The surface of FliT that this nanobody covers is helical, with a patch of leucines bordered by acidic and basic side chains. FliT, here from Shewanella, is the chaperone for the flagellar protein FliD. Every structure and binding effect below is inferred by computation, not observed.

Target: MDTNLETTNAKIEDLLNQIEQTAAENDDSDKLVLLLLDSIRERQISIDSMINDAVDDTFAPSLSKQLKLTESFSRRASQIMSHRQNLLNLKRTHQRQVKVYQNIDANR

Starting nanobody: QVQLVESGGGLVQAGGSLRLSCAASGSTISSYVAGWYRQAPGKQRELVAAISPSGSTYYADSVKGRFTLSRDNAKNTVYLQMNSLKPEDTAVYYCNVFSGGDYWGQGTQVTVSS

Co-folded model of the target and the binder:
């Protein structure tokens, strides 16, 4: 149980590192984000299981460690997703501007 | 090593449908992101669709709502259902699996006529 959670934590750390070092325009970035989302869901299932199986306070230090990791992963993932959304918005604005110019040119 | 074999390409009229299949061998691909790229003449290869091990999907804006990607892990196979095909969809379609590195199929030609 602890081994699976720590394996998932390491996988998430590695994926975050790779995404943070990969240009958002790179197709590898899109695929890495899909793997990250899967790993985050897998981790949450493991955390929920740990909470449900807790029988006394001996789990409190381990859970405290996991809560700190959750905050760190969430912050980094949010930064990644916000940056990618900003780039998508810029692309959509550019495409609208190109269509506007094309329509103006055609009406001349 | 993973070996990928595409099938299902061909000639179809605009508005028609095709279903591409990608059978994997040599290794199970259930833990990989699987998907399809395409390359039209004179253009760079582009990611069309990808599906995660849990089933989360990505689609390029140009194919959203028309293409559906699915995987059958028991058959070690990935499918791309292509509906409402347009001449702009004409390309060589390549199966791809990814987990930090890429494995590629040989490609299958899809030609959409007016």
């Amino acid at each position: 149980m602890d081994t699976n959670l720590e394996t998932t934590n390491a996988k998430i750390e590695d994926l975050l590192n790779q995404i943070e070092q990969t240009a958002a325009e790179n197709d590898d970035s899109d695929k890495l984000v899909l793997l990250l989302l899967d790993s985050i869901r897998e981790r949450q299932i493991s955390i929920d299981s740990m909470i449900n199986d807790a029988v006394d306070d001996t789990f409190a230090p381990s859970l405290s460690k996991q809560l700190k990791l959750t905050e760190s992963f969430s912050r980094r993932a949010s930064q990644i997703m916000s940056h990618r959304q900003n780039l998508l918005n810029l692309k959509r604005t550019h495409q609208r501007q190109v269509k506007v110019y094309q329509n103006i040119d055609a009406n001349r | 090593q993973v070996q990928l074999v595409e099938s299902g390409g061909g000639l179809v009229q605009a508005g028609g449908s095709l279903r591409l299949s990608c059978a994997a061998s040599g290794s199970t691909i259930s833990s990989y992101v699987a998907g399809w790229y395409r390359q039209a003449p004179g253009k760079q290869r582009e990611l069309v669709a990808a599906i995660s091990p849990s089933g989360s999907t990505y689609y390029a804006d140009s194919v959203k709502g028309r293409f559906t990607l699915s995987r059958d892990n028991a058959k070690n196979t990935v499918y791309l259902q292509m509906n409402s095909l347009k001449p702009e969809d004409t390309a060589v379609y390549y199966c791809n699996v990814f987990s930090g590195g890429d494995y590629w199929g040989q490609g299958t030609q899809v030609t959409v006529s007016s």

Numbering runs sequentially along each chain, without an antibody scheme. Edits are always in the binder, and each mutant is made from and compared with the reference, the best design so far.

What is the predicted binding consequence of Ser54 to Ala with Asn96 to Tyr?

Result: Greatly reduced binding. Ser54 in CDR2 hydrogen-bonds to the target's Asp38 and Arg41, and Asn96 in CDR3 to its Lys31. The mutant has no reliable pose. Losing the hydroxyl or crowding the lysine could be responsible.

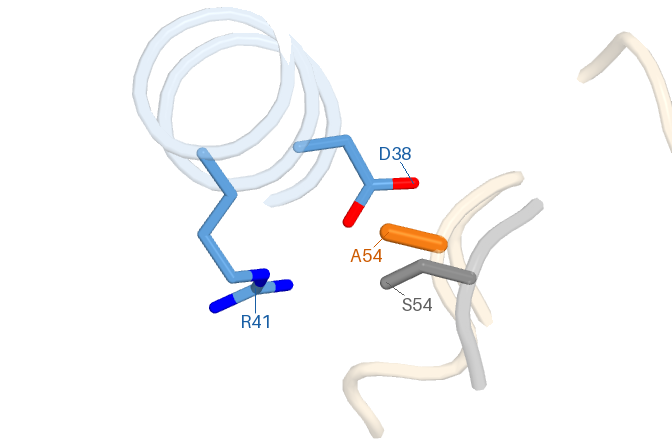
Ser54 to Ala, overlaid on the reference pose by target Asp38 and Arg41, with the old side chain gray, the new orange and the target blue. Here and below, any dashes link polar atoms that lie close in one sampled model; some don't hold up in repeat predictions, and the text doesn't count them.

In which direction does predicted binding move with Ser31 to Lys and Val33 to Ile, both in CDR1?

Result: Steeply downward. Ser31 has no steady contact, while Val33 sits against the target's Lys31, Leu34 and Leu35. No dependable pose emerges. Isoleucine may overfill a snug site, but the added charge could also matter.

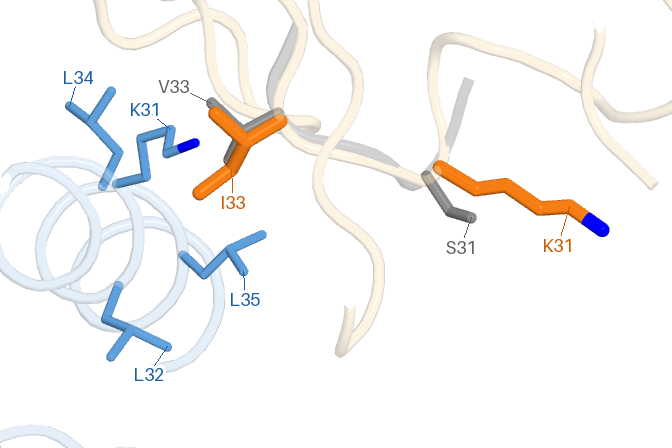
Val33 to Ile and Ser31 to Lys, overlaid on the reference pose by target Lys31, Leu34 and Leu35.

Is predicted binding stronger or weaker with Ser56 to Tyr?

Result: Stronger. This CDR2 serine only grazes the target, whereas tyrosine lies against its Leu37, Asp38 and Arg41. A broad ring suits both leucine and arginine, which probably outweighs the loss of the binder's Ser54 bond to Arg41. Tyr56 joins the reference.

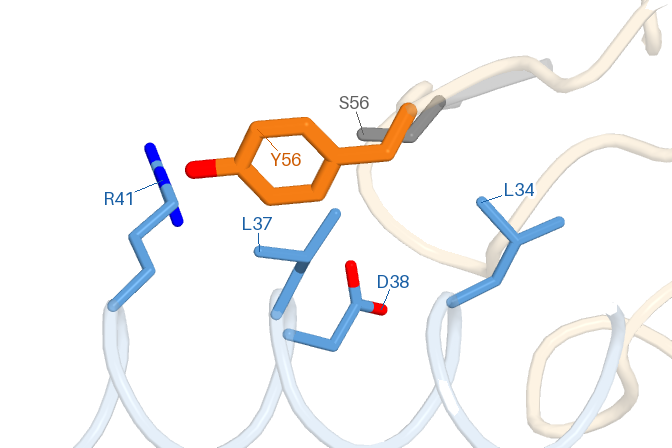
Ser56 to Tyr near target Leu37, Asp38 and Arg41.

Do Ile51 to Phe and Tyr56 to Leu make a stronger or a weaker predicted binder?

Result: A much weaker one, with no settled pose. Ile51 only brushes the target's Leu34, so phenylalanine might disturb CDR2 itself, while leucine gives up the ring at 56. Their effects cannot be separated.

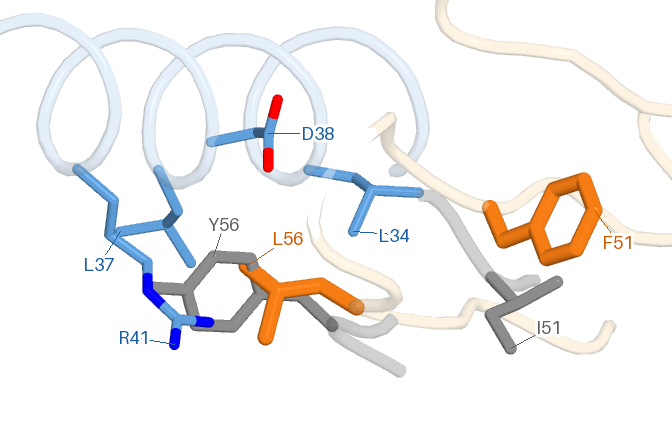
Tyr56 to Leu and Ile51 to Phe near target Leu34, Leu37, Asp38 and Arg41.

What is Thr57 to Asp expected to do to binding?

Result: Reduce it. Both CDR2 side chains merely skim the target's Leu34, so the contacts do not explain the drop.

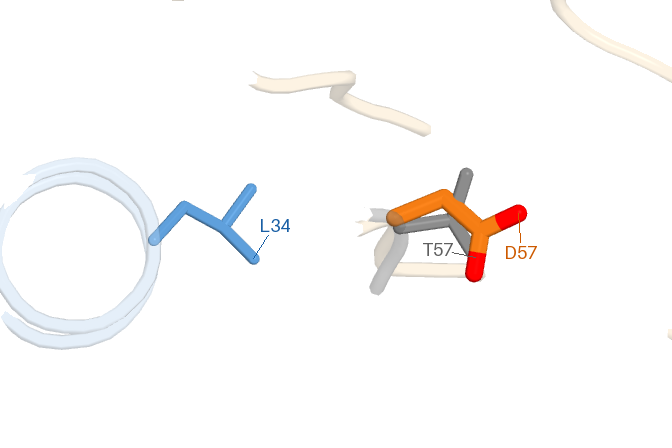
Thr57 to Asp near target Leu34.

Which way does modelled binding go with Tyr56 to Glu?

Result: Far downward, and the pose becomes uncertain. Glutamate might pair with the target's Arg41, but it removes the ring and brings negative charge toward Asp38, a likely mismatch.

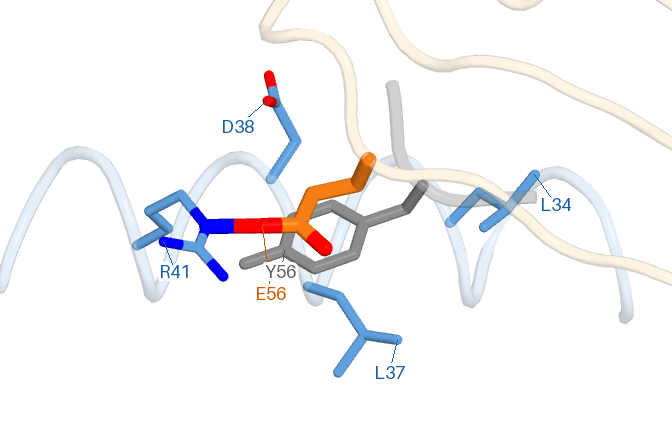
Tyr56 to Glu near target Leu37, Asp38 and Arg41.

Stronger or weaker: which fits the prediction for Tyr56 to Trp with Thr57 to Lys?

Result: Much weaker. Tryptophan keeps the tyrosine's three partners, and lysine still just grazes the target's Leu34. The binder's Asn96, however, loses its hydrogen bond to target Lys31. Either edit may have shifted the fit.

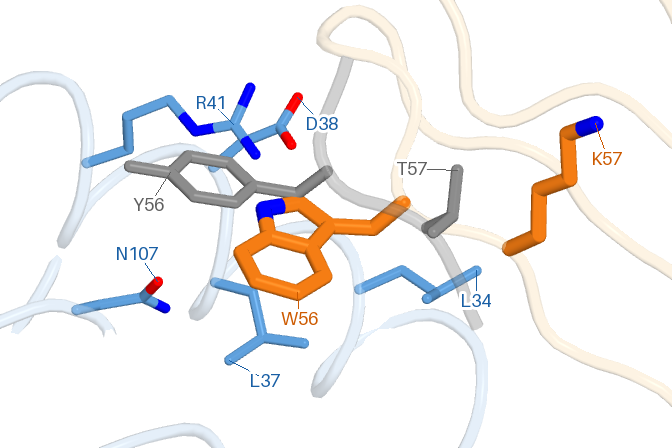
Tyr56 to Trp and Thr57 to Lys near target Leu34, Leu37, Asp38 and Arg41.

Is the mutant with Pro53 to Ser and Tyr56 to Thr a stronger predicted binder than the reference, or a weaker one?

Result: A far weaker one, without a trustworthy pose. Both original residues rest on the target's Asp38. Serine may loosen CDR2, and threonine offers less surface than tyrosine.

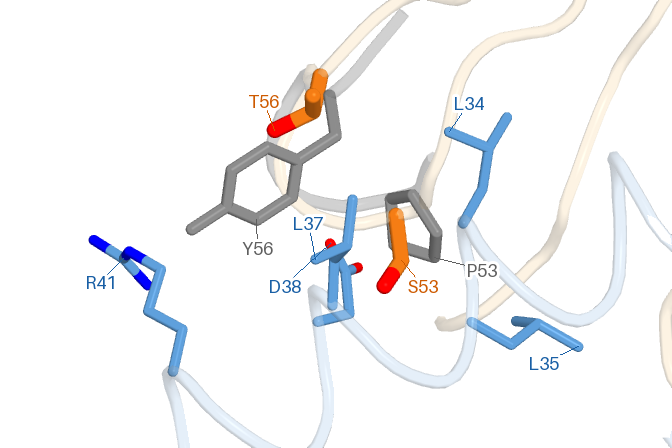
Tyr56 to Thr and Pro53 to Ser, overlaid on the reference pose by target Leu37, Asp38 and Arg41.

What follows for computed binding from Tyr58 to Phe?

Result: Essentially unaltered binding. The CDR2 ring stays against the target's Asp30 and now also meets Leu34, so the hydroxyl seems dispensable. The reference keeps tyrosine.

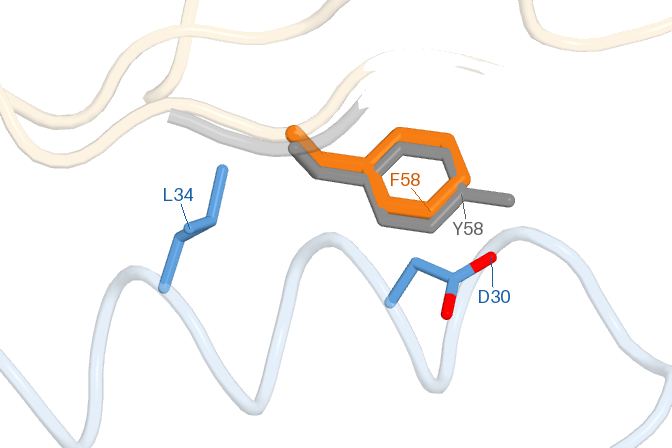
Tyr58 to Phe near target Asp30 and Leu34.

Does Pro53 to Tyr send predicted binding up or down?

Result: Down. Packing against the target's Asp38 gives way to a backbone hydrogen bond with it. Proline's compact, rigid ring probably serves this loop better.

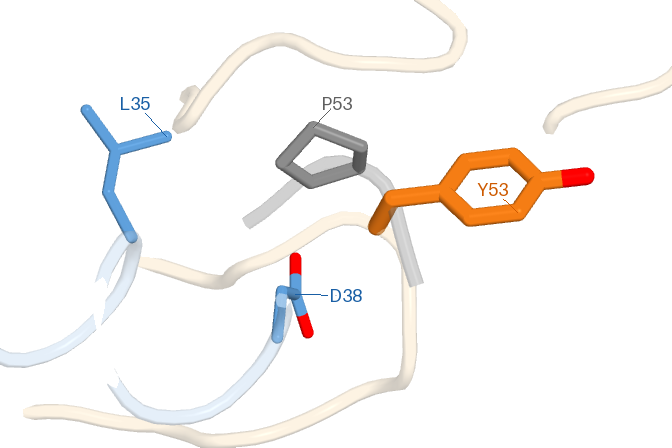
Pro53 to Tyr near target Leu35 and Asp38.

With Ser54 to Arg and Asp102 to Asn, should we expect stronger or weaker binding?

Result: Stronger, by prediction. Arg54 keeps the backbone bond to the target's Asp38 and trades serine's side-chain bond for packing along Asp38, Arg41 and Glu42. In CDR3, Asp102 forms a salt bridge with target Lys31 but sits near the like-charged Asp28; neutral asparagine hydrogen-bonds to both. Added packing or relieved repulsion could explain the gain, and both edits are carried forward.

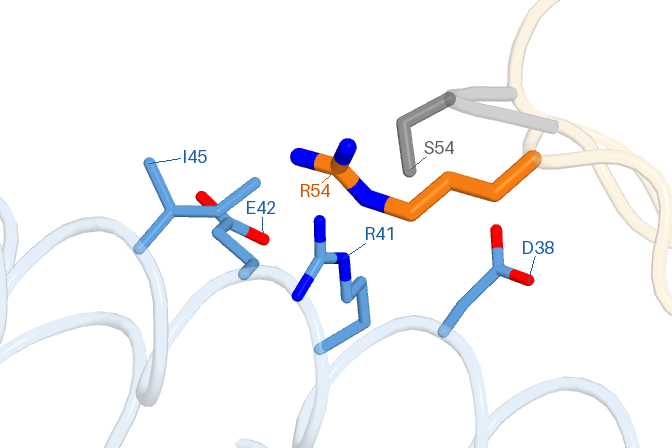
Ser54 to Arg near target Asp38, Arg41 and Glu42.

Which better describes Arg54 to Gly with Tyr58 to His: a stronger predicted binder or a weaker one?

Result: A stronger one. Glycine gives up arginine's packing, but its backbone bonds to both Asp38 and Arg41 of the target, perhaps because it can approach more closely. His58 covers target Asp30 and Leu34. The binder's Pro53 shifts from Asp38 to Leu35, and its Val33 leaves Leu34. Both edits enter the reference, with the credit undivided.

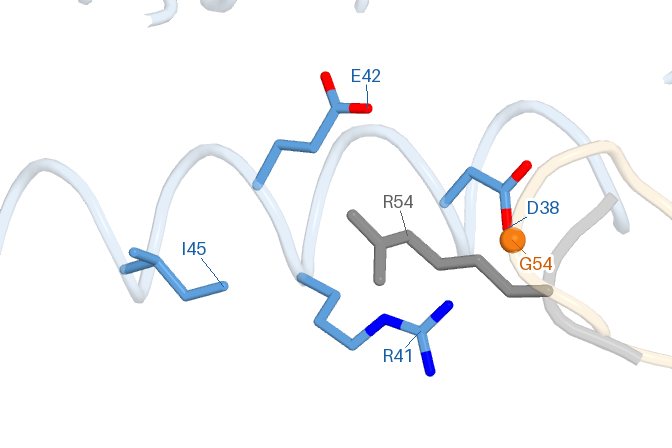
Arg54 to Gly near target Asp38, Arg41 and Glu42.

How does Ser52 to Asn affect modelled binding?

Result: It is greatly reduced, with no convincing pose. This CDR2 serine nestles against the target's Leu34 and hydrogen-bonds to Asp38. The larger amide probably cannot do both in that space.

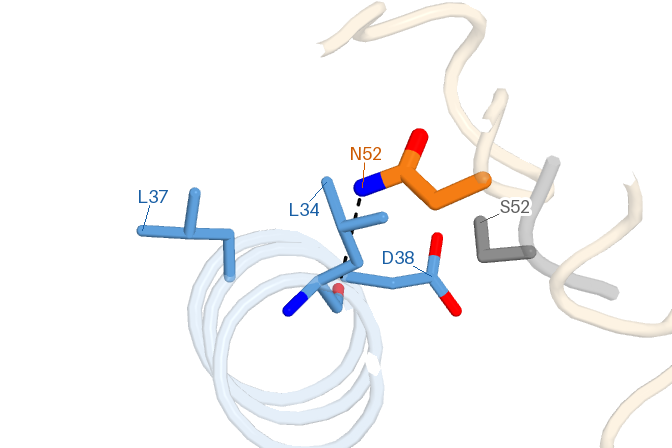
Ser52 to Asn near target Leu34 and Asp38.

What direction does the prediction take for Tyr56 to Gly?

Result: Downward. Glycine only brushes the target's Leu34 and Asp38, and the binder's Gly54 loses its bond to Arg41. The ring may help hold that arginine in place.

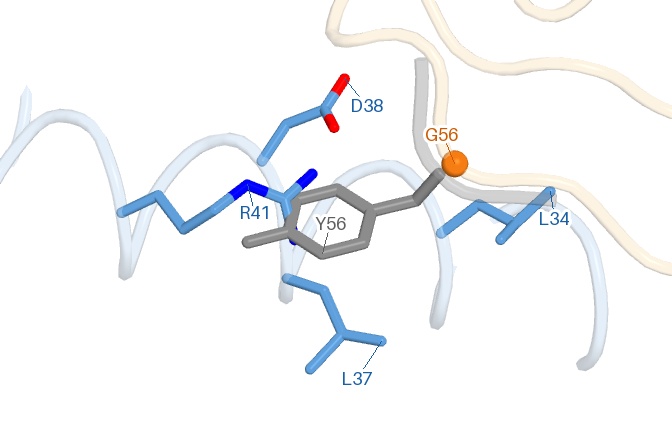
Tyr56 to Gly near target Leu37, Asp38 and Arg41.

Is computed binding stronger or weaker after Tyr56 to Thr and His58 to Leu?

Result: Far weaker. Threonine touches the target's Leu34 and hydrogen-bonds to Arg41, but the ring's packing goes, as does the Gly54 bond to Arg41. Leu58 keeps histidine's partners. The missing tyrosine is a plausible cause, though leucine may contribute.

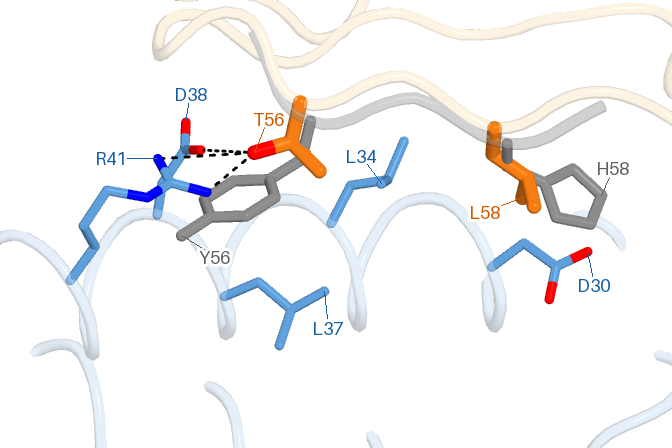
Tyr56 to Thr and His58 to Leu near target Asp30, Leu34 and Arg41.

Does Gly54 to Asp give a stronger or a weaker predicted binder?

Result: A much weaker one, lacking a reliable pose. Serine and arginine both fit here, so size alone is an unlikely cause. Repulsion from the target's Asp38 and Glu42 is more plausible.

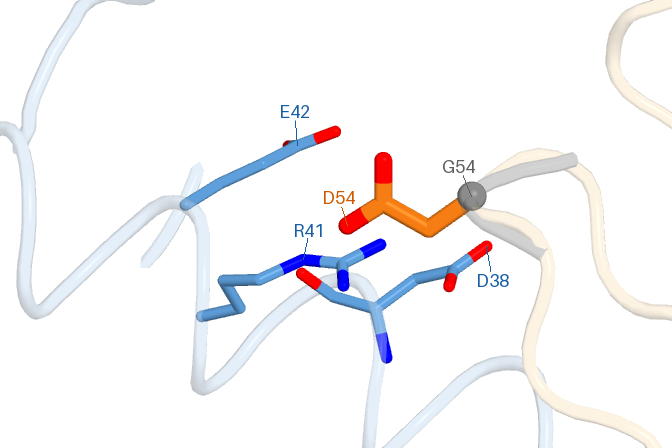
Gly54 to Asp, overlaid on the reference pose by target Asp38, Arg41 and Glu42.

What is the expected effect of Ser30 to Arg on binding?

Result: About none. Neither residue at this CDR1 position makes steady contact with the target, and the reference keeps serine.

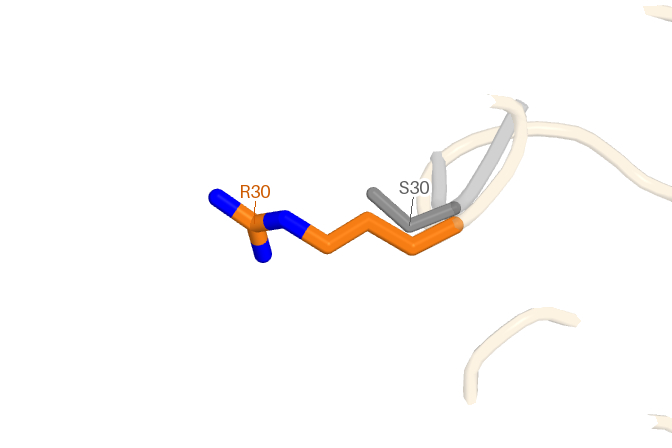
Ser30 to Arg, with no target residue close enough to draw.

The best design overall carries Gly54, Tyr56, His58 and Asn102. It is predicted to bind far better than the start, through a confidently modelled interface.

Final nanobody: QVQLVESGGGLVQAGGSLRLSCAASGSTISSYVAGWYRQAPGKQRELVAAISPGGYTHYADSVKGRFTLSRDNAKNTVYLQMNSLKPEDTAVYYCNVFSGGNYWGQGTQVTVSS

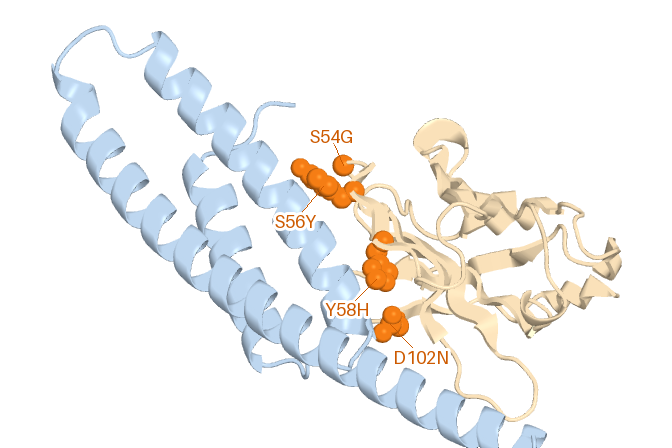
The final complex, with the target pale blue, the binder pale orange and the changed side chains as orange spheres.

So what does this target want? The predictions favor a close-fitting CDR2 around its Asp38 and Arg41: a small hydroxyl at binder position 52, proline at 53, an accessible backbone at 54 and tyrosine at 56, the one edit shown to help by itself. Position 58 accepts several rings against target Asp30 and Leu34.

Around the target's Lys31, the favored design offers neutral hydrogen-bonding groups from Tyr37, Asn96 and Asn102, while Val33 and Phe98 cover that lysine and the neighboring leucines. In the framework, Tyr37 and Leu47 rest on target Asp27, and Asp61 pairs with target Arg92, though none of these is tested by an edit.

The predictions argue against acidic residues at 54, 56 or 57, extra bulk at 52 or 53, and giving up the tyrosine at 56.